# Substitutions in a minibinder against an Actinokineospora DUF3558 protein

The target is a DUF3558 domain-containing protein from Actinokineospora, possibly a single domain of it. Its binding site spans strands, loops and a little helix, and mixes polar side chains with a few hydrophobic ones.

Target sequence: MRSTLAVTVACGALLASLSACGSAPGTPTTTPTTGGTGAVTTTTASPTTAATSTTAADREINYQRDELCELLTAAETAEFGSRNPRPGNSFTTGSEQCQWSGDLGITIDFKLDASGVRPAEGTKSDIEVAETPAVLTKTTEKSGLCLVRIKLNKDRSAMTFGVGVLSSGRDKGYETCDVAKKVAEIVIPKVKG

Starting binder sequence: DDEQKKIAKKVLKRVREALKNKKDKQLKDEAEFAYIQFASKVKDPEAKKILAEAKKALDELLA

Folding the sequences together gives this model.
Amino acid sequence: MRSTLAVTVACGALLASLSACGSAPGTPTTTPTTGGTGAVTTTTASPTTAATSTTAADREINYQRDELCELLTAAETAEFGSRNPRPGNSFTTGSEQCQWSGDLGITIDFKLDASGVRPAEGTKSDIEVAETPAVLTKTTEKSGLCLVRIKLNKDRSAMTFGVGVLSSGRDKGYETCDVAKKVAEIVIPKVKG
Amino acid sequence: DDEQKKIAKKVLKRVREALKNKKDKQLKDEAEFAYIQFASKVKDPEAKKILAEAKKALDELLA
């Protein structure tokens, strides 16, 4: 229905552009150094540098708060009655965070070093979202706050998708855990892809 | 724990700011969600007392 079509196409293109921009400093030398690298020719021809694949797999995934706010478009959040992305920090974990508000509150939290972050309390389930292992936590908070957490960067980092029903969304039949899984389904390919 | 008390005071301040600007729906939603997020994690008894004040103010805001 809603999210799948647009997400697949746009996500791929945007992530590729962002990679190219952000990683430039990562591989200037390359290959040892010497080999036929840029030896005598201008870099133009053997854009070894440019073609040098700083693959997404080698690049550390690191999102700052403003970048987290770009992981869901207005069209994607409109299905949940959510709007007004606001970058910030989680005041309980120190994670980078983007927060949407409206019928549902939605967060995307990112912590590069998650080793000291306490797990949320609640009923936990091991699930898979977008072919990625995740832990779903259904909290006891009355808004139905539900969290879906994945690990990144070889388990050093964490990204958490949180959803709770706000007063304007009450009685509209939202299922927060289903929405949290849908948000994760939208975002994970943009982050890992 | 002093950290949780500090956070609870920030939540209370945010809810009170929303009360002063009741026509701002975004501020209202953000204050409500800030409460929800911290309420799910608070354990310190003194922080819980501050959060109860925030809840009372939030109920007034949402009435």

The 63-residue binder meets the target mainly through its second helix. Each mutant is built on and compared with the reference, the best design so far. All effects on binding described here, like the structures behind them, come from computational prediction rather than laboratory measurement.

1. With p.Glu32Arg included, the binder is predicted to fall far short of the reference. Glu32, on the second helix, rests against target Leu166 and Ser167 and hydrogen bonds to both the backbone and side chain of that serine. Arginine is longer and donates hydrogen bonds where glutamate accepts them, a plausible mismatch, although the mutant cannot be placed reliably on the target. Glu32 stays.

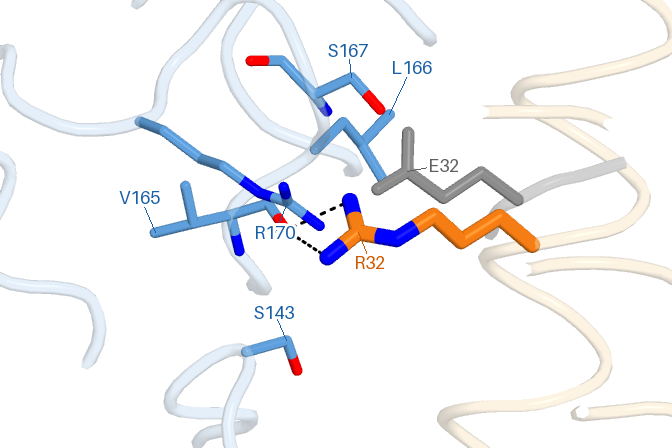
Binder p.Glu32Arg near target Leu166, Ser167 and Arg170, with the old side chain gray, the new one orange and target residues blue. Only one of the repeated predictions is pictured each time, with dashes for its possible hydrogen bonds; the text counts only contacts that most of the models share.

2. Computed against the reference, p.Ser40Asp is about flat for binding. Ser40, on the second helix, touches target Glu141. Aspartate instead meets target Thr139 and Thr140, hydrogen bonding to Thr139, while binder Ile36 also loses touch with Glu141. The new bond may simply offset the lost packing, and the substitution is not kept.

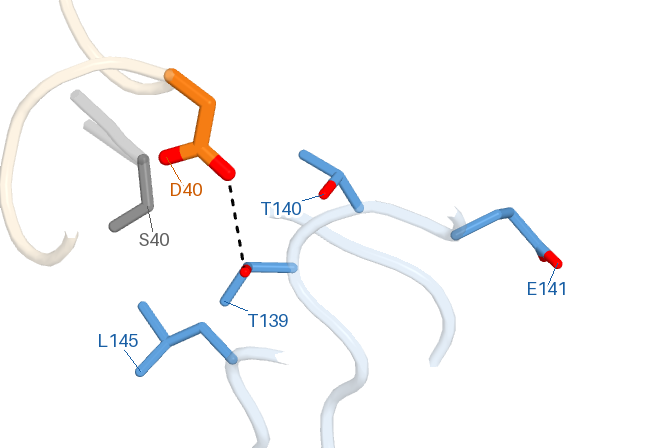
Binder p.Ser40Asp with target Thr139, Thr140 and Glu141.

3. The p.Ile36Leu mutant gives near parity in predicted affinity. Ile36, midway along the binding face, lies against target Glu141, Ser143 and Leu145. Leucine keeps the first two and trades Leu145 for Gly164, while binder Asp29 loses its hydrogen bond to target Gly102. A differently branched hydrophobic side chain of equal size seems tolerated. The reference is unchanged.

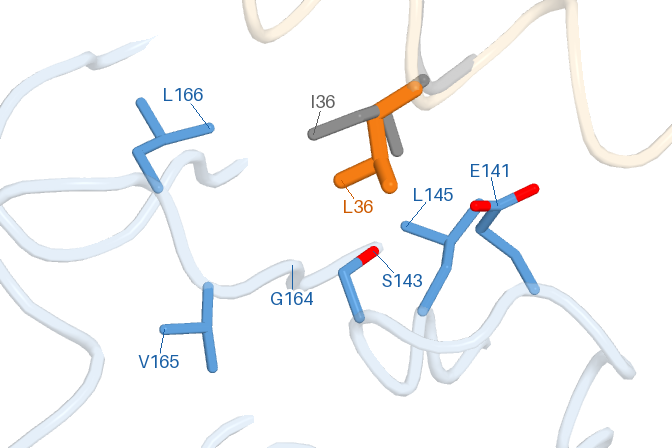
Binder p.Ile36Leu with target Glu141, Ser143, Leu145 and Gly164.

4. The substitution p.Glu32Gln leaves modelled binding essentially unchanged. Glutamine retains the contact with target Leu166 and the bond to the Ser167 backbone, but loses the bond to the serine side chain. Binder Lys41 also reaches target Ala120. This suggests that accepting the backbone hydrogen bond matters more than carrying a negative charge. Glu32 is retained.

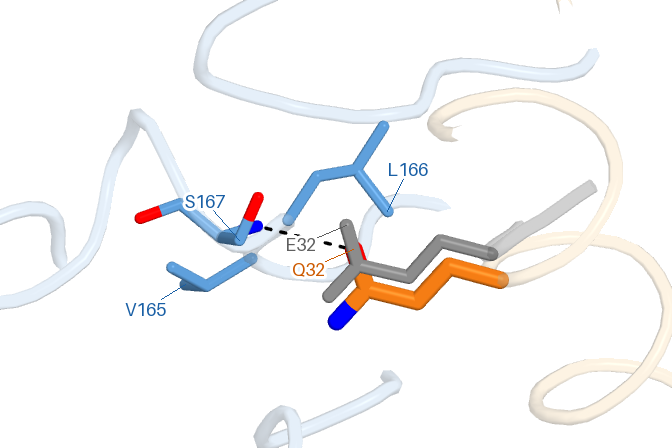
Binder p.Glu32Gln with target Val165, Leu166 and Ser167.

5. Together, p.Glu32Ala, p.Ile36Val and p.Ala39Trp are predicted to be strongly affinity-reducing. Alanine cannot make the bonds of Glu32 to target Ser167, valine offers less surface than Ile36, and tryptophan adds great bulk where Ala39 only grazes target Glu141. Any of these second-helix changes could be responsible, and there is no trustworthy model of the complex to consult. All are discarded.

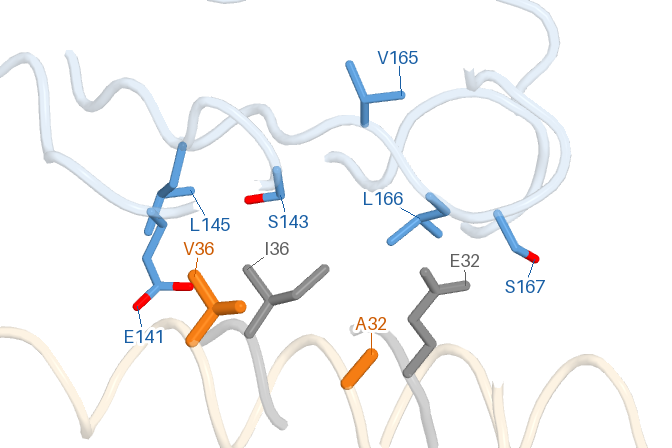
Binder p.Ile36Val and p.Glu32Ala with target Glu141, Ser143, Leu145, Leu166 and Ser167.

6. For p.Phe38Leu, the computed verdict is destabilizing for binding. The ring of Phe38, on the second helix, lies against target Phe91 and Thr92, whereas leucine hardly reaches Thr92. Binder Ala34, Ala39 and Lys41 gain contacts, but Asp29 loses its bond to target Gly102. A looser hold on the target's Phe91 loop is a likely cause, and leucine is rejected.

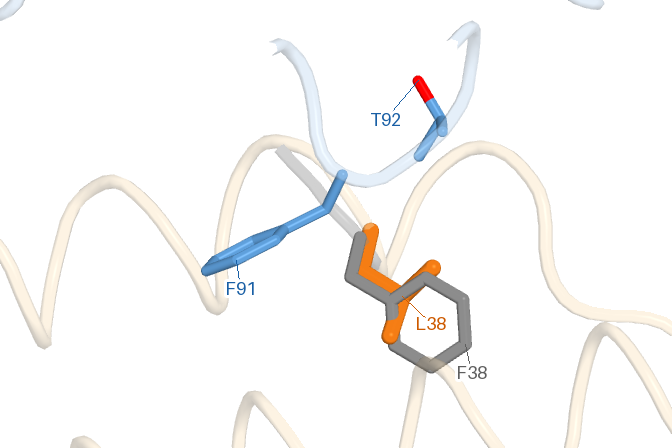
Binder p.Phe38Leu with target Phe91 and Thr92.

7. As long as it carries p.Ile7Thr, p.Glu30Leu and p.Ser40Met, the binder is expected to underperform the reference. Position 7, on the first helix, still touches target Phe91. Leu30, on the second, stays against target Arg86 but cannot form the salt bridge that Glu30 makes. Met40 exchanges target Glu141 for Ala120, Thr139, Leu145 and Leu147. The lost charge pair may outweigh this wider packing, though the effects cannot be separated. None is kept.

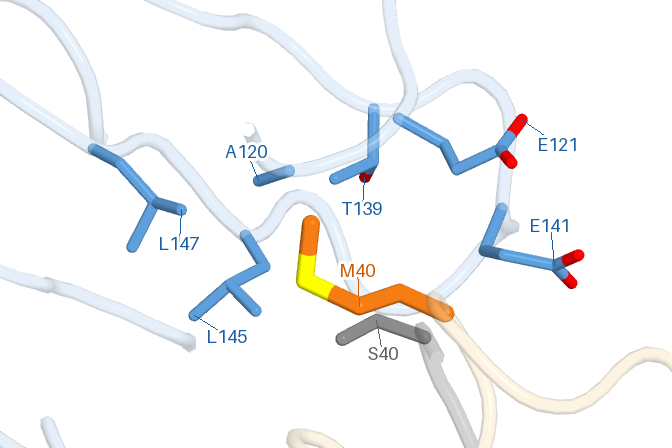
Binder p.Ser40Met with target Ala120, Thr139, Leu145 and Leu147.

8. Compared with the reference, the combination of p.Asp29Met, p.Lys41Ile and p.Leu62Gln computes as negative for binding. On the second helix, Met29 gives up the aspartate's hydrogen bond to the target Gly102 backbone and its contact with Leu166, and Ile41 touches target Thr92 without the lysine's hydrogen bond. Gln62, on the third helix, gains a bond to target Arg170, and binder Gln26 gains bonds to target Asn84 and Ser101. These apparently fail to compensate, and the reference stands.

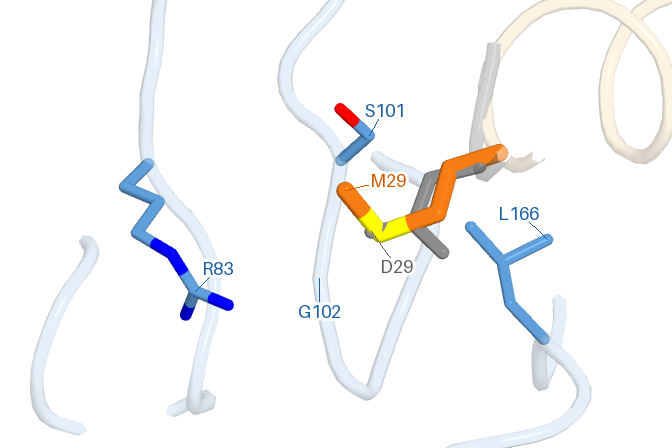
Binder p.Asp29Met with target Ser101, Gly102 and Leu166.

9. The mutant bearing p.Asp29Glu, p.Phe38Arg and p.Lys43Gln shows a large loss of predicted affinity. Glu29 forms a salt bridge with target Arg83 but no longer bonds to the Gly102 backbone. Arg38 only brushes target Asn89 and Phe91, and binder Lys41 loses its bond to target Thr92. In the loop after the second helix, Gln43 removes a possible repulsion from target Arg118, but also the salt bridge to Glu121. The damage may be shared, and all three are dropped.

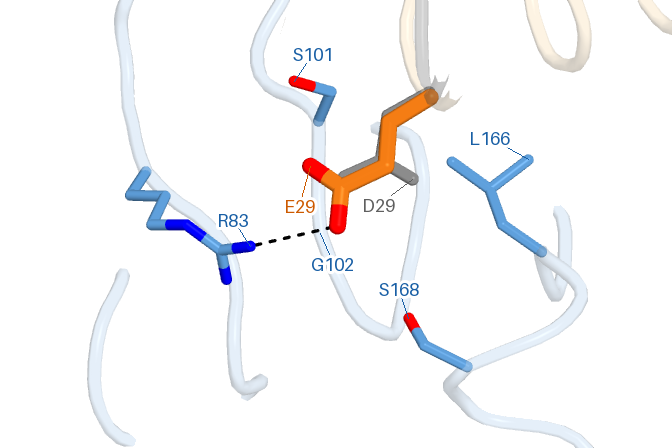
Binder p.Asp29Glu with target Arg83, Ser101 and Gly102.

10. Combining p.Ile36Leu, p.Ala39Val and p.Ser40Asp strengthens predicted binding. Leu36 keeps only target Ser143 among the isoleucine's partners, but Val39 reaches target Lys142 and Ser143, where alanine made little contact. Asp40 hydrogen bonds to target Thr139, Thr140 and Ser143 and to the Thr140 backbone, a good chemical match between a carboxylate and a hydroxyl-rich loop. Leu36 and Asp40 are each neutral alone, so the gain probably comes from valine or from cooperation among the substitutions. All three enter the new reference.

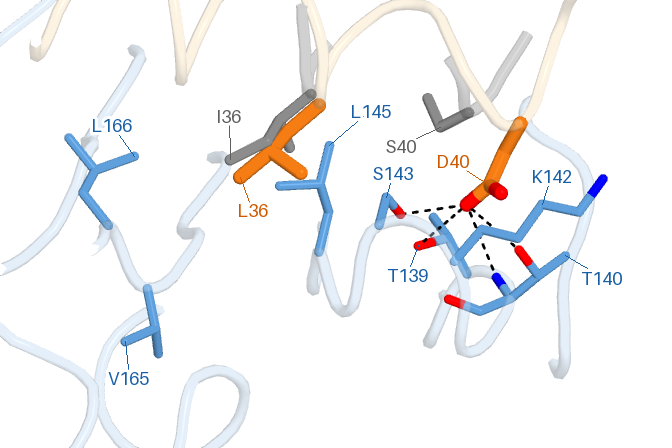
Binder p.Ile36Leu and p.Ser40Asp with target Thr139, Thr140, Lys142 and Ser143.

11. The set p.Gln26Leu, p.Glu30Phe and p.Val39Ala is modelled as sharply affinity-reducing. Position 26, early in the second helix, still touches target Asn84. Phe30 spreads over target Arg86, Gln99 and Ser101 but forfeits the salt bridge, and Ala39 loses the valine's hold on target Lys142 and Ser143. Both losses are plausible causes, and the set is not adopted.

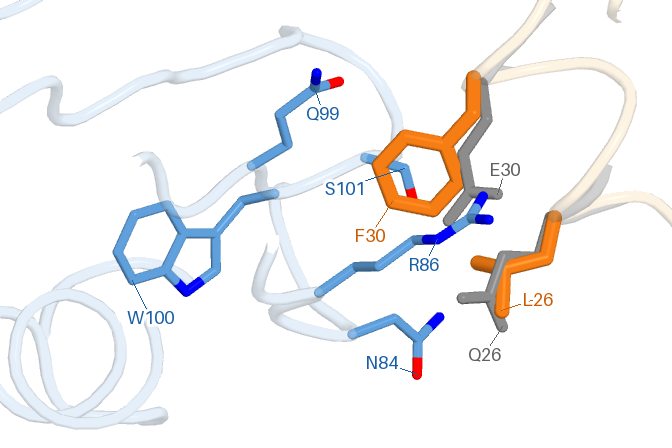
Binder p.Glu30Phe and p.Gln26Leu with target Asn84, Arg86, Gln99 and Ser101.

12. The prediction for p.Leu36Asp is strongly destabilizing for binding. Aspartate touches target Ser143 as leucine does, but its neighbors suffer: binder Gln37 loses its hydrogen bonds to target Gln97 and Gln99, and Val39 parts from target Lys142. A new salt bridge from binder Glu32 to target Arg170 does not rescue it. Partly burying a charge here probably carries a desolvation cost and disturbs the local fit. Leu36 stays.

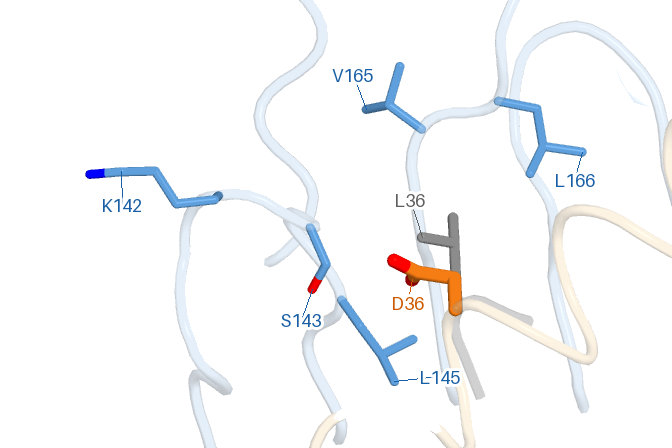
Binder p.Leu36Asp with target Lys142, Ser143 and Leu145.

13. With p.Glu30Met, p.Lys41Ile and p.Leu62Gln included, the binder is expected to trail the reference by a wide margin. Met30 touches target Arg86 without pairing charges, Ile41 cannot hydrogen bond to target Thr92, and binder Gln37 loses its bond to target Gln99. Gln62 adds a bond to target Ser167. Every mutant so far lacking Glu30 fares worse, which points to the salt bridge, although other substitutions always accompany its loss. The reference holds.

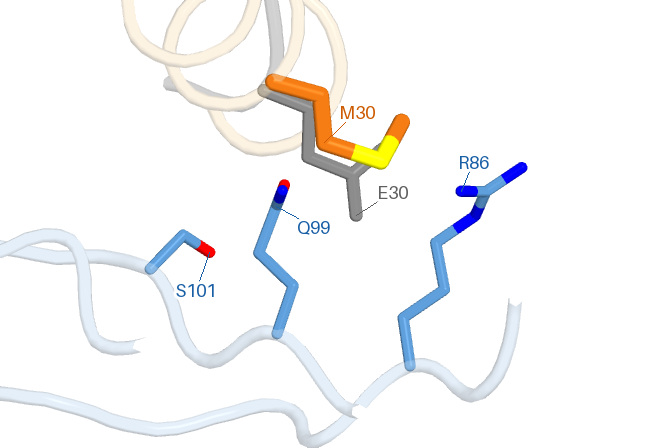
Binder p.Glu30Met with target Arg86, Gln99 and Ser101.

14. Computed against the reference, p.Phe33Pro is heavily negative for binding. Phe33 sits centrally on the second helix, covering target Gln99, Gly105, Ile106, Thr107 and Leu166. The mutant yields no dependable bound arrangement. Proline both removes the aromatic ring and tends to break helices, so lost packing, a distorted backbone or both could explain the result. Phe33 remains.

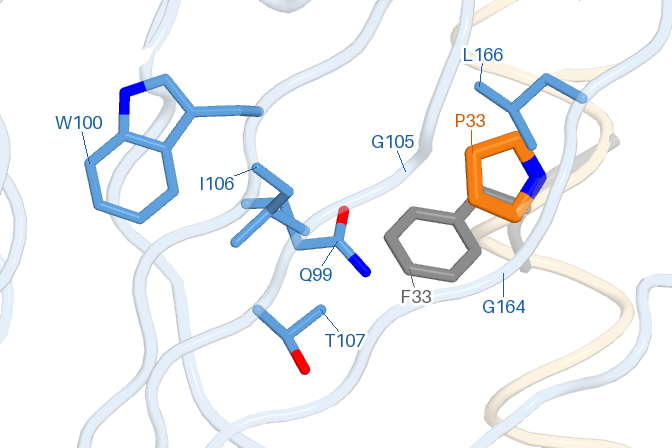
Binder p.Phe33Pro with target Gln99, Gly105, Ile106, Thr107 and Leu166.

15. The p.Phe38Asn mutant brings a gain in predicted affinity. In the current reference, Phe38 rests only on target Thr92. Asparagine hydrogen bonds to that threonine and touches target Phe91, as binder Lys10 now does too. Meanwhile, binder Asp40 loses its bond to target Thr139, and Leu62 eases away from target Ser167. A short amide may supply a well-placed polar contact that leucine and arginine, tried on the starting design, do not make. This mutant becomes the reference.

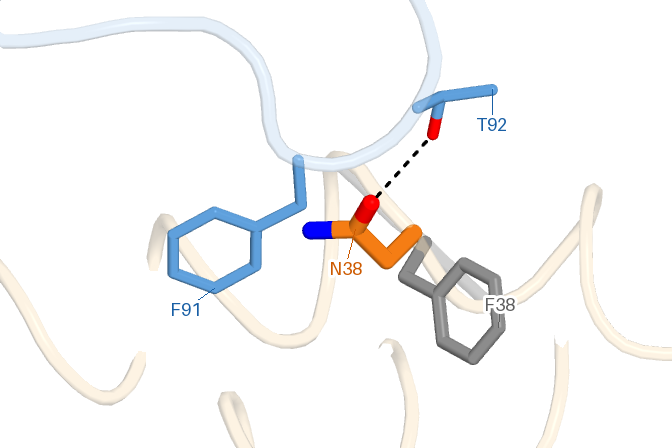
Binder p.Phe38Asn with target Phe91 and Thr92.

16. Introducing p.Glu32Leu, p.Ala34Glu and p.Leu62Met greatly weakens modelled binding. Leu32 still meets target Leu166 but cannot hydrogen bond to Ser167. Glu34 finds no steady partner where alanine grazed target Phe91, and Met62 remains marginal. Binder Asp29 also loses target Ser101 and Gly102, and binder Arg14 leaves Phe91. The missing acceptor at position 32 fits the earlier results, but is not isolated here. None is carried forward.

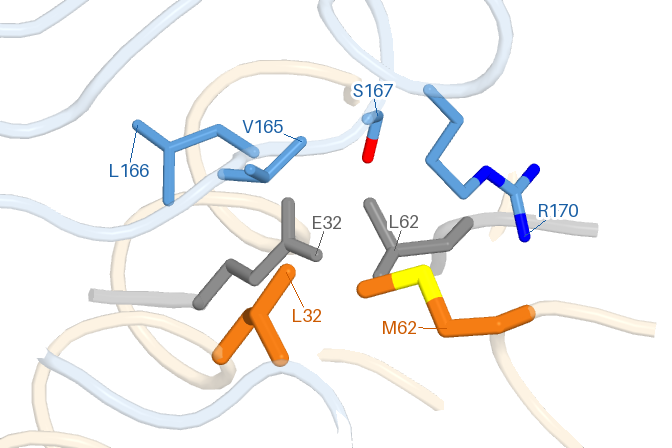
Binder p.Glu32Leu and p.Leu62Met with target Leu166, Ser167 and Arg170.

The best design overall is mutant 15, carrying p.Ile36Leu, p.Phe38Asn, p.Ala39Val and p.Ser40Asp. It is predicted to bind far better than the starting design, and its interface is modelled with confidence.

Final binder sequence: DDEQKKIAKKVLKRVREALKNKKDKQLKDEAEFAYLQNVDKVKDPEAKKILAEAKKALDELLA

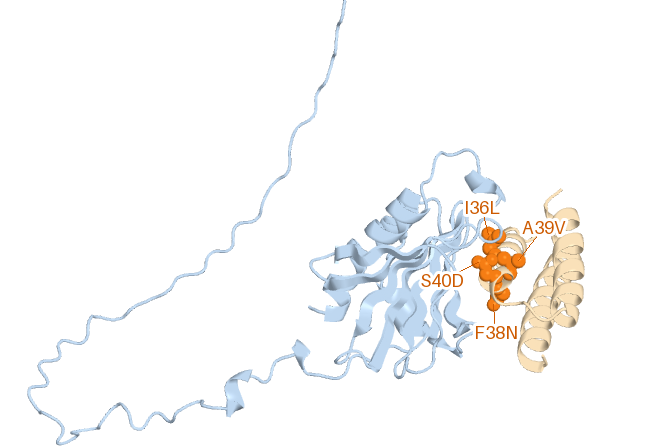
The whole final complex, with the target pale blue, the binder pale orange and side chains that differ from the start as orange spheres.

For this target, the predictions favor a helix with a hydrophobic center flanked by well-placed polar groups. Binder Phe33 covers the target's strands, and position 36 suits leucine or isoleucine. Around them, Asp29 bonds to the target Gly102 backbone, Glu30 pairs with target Arg86, glutamate or glutamine at 32 bonds to the target Ser167 backbone, Gln37 meets target Gln97 and Gln99, and Lys43 pairs with target Glu121. The roles of positions 29, 30, 37 and 43 are inferred from contacts and mutants with other changes.

The predictions also favor engaging two target loops. Binder Val39 and Asp40, alongside Leu36, fit the stretch from Thr140 to Ser143, while binder Asn38 bonds to target Thr92 and the first helix leans on target Phe91. They disfavor arginine at 32, proline at 33, aspartate at 36 and leucine at 38, along with combinations that trade salt bridges or backbone hydrogen bonds for hydrophobic contact alone.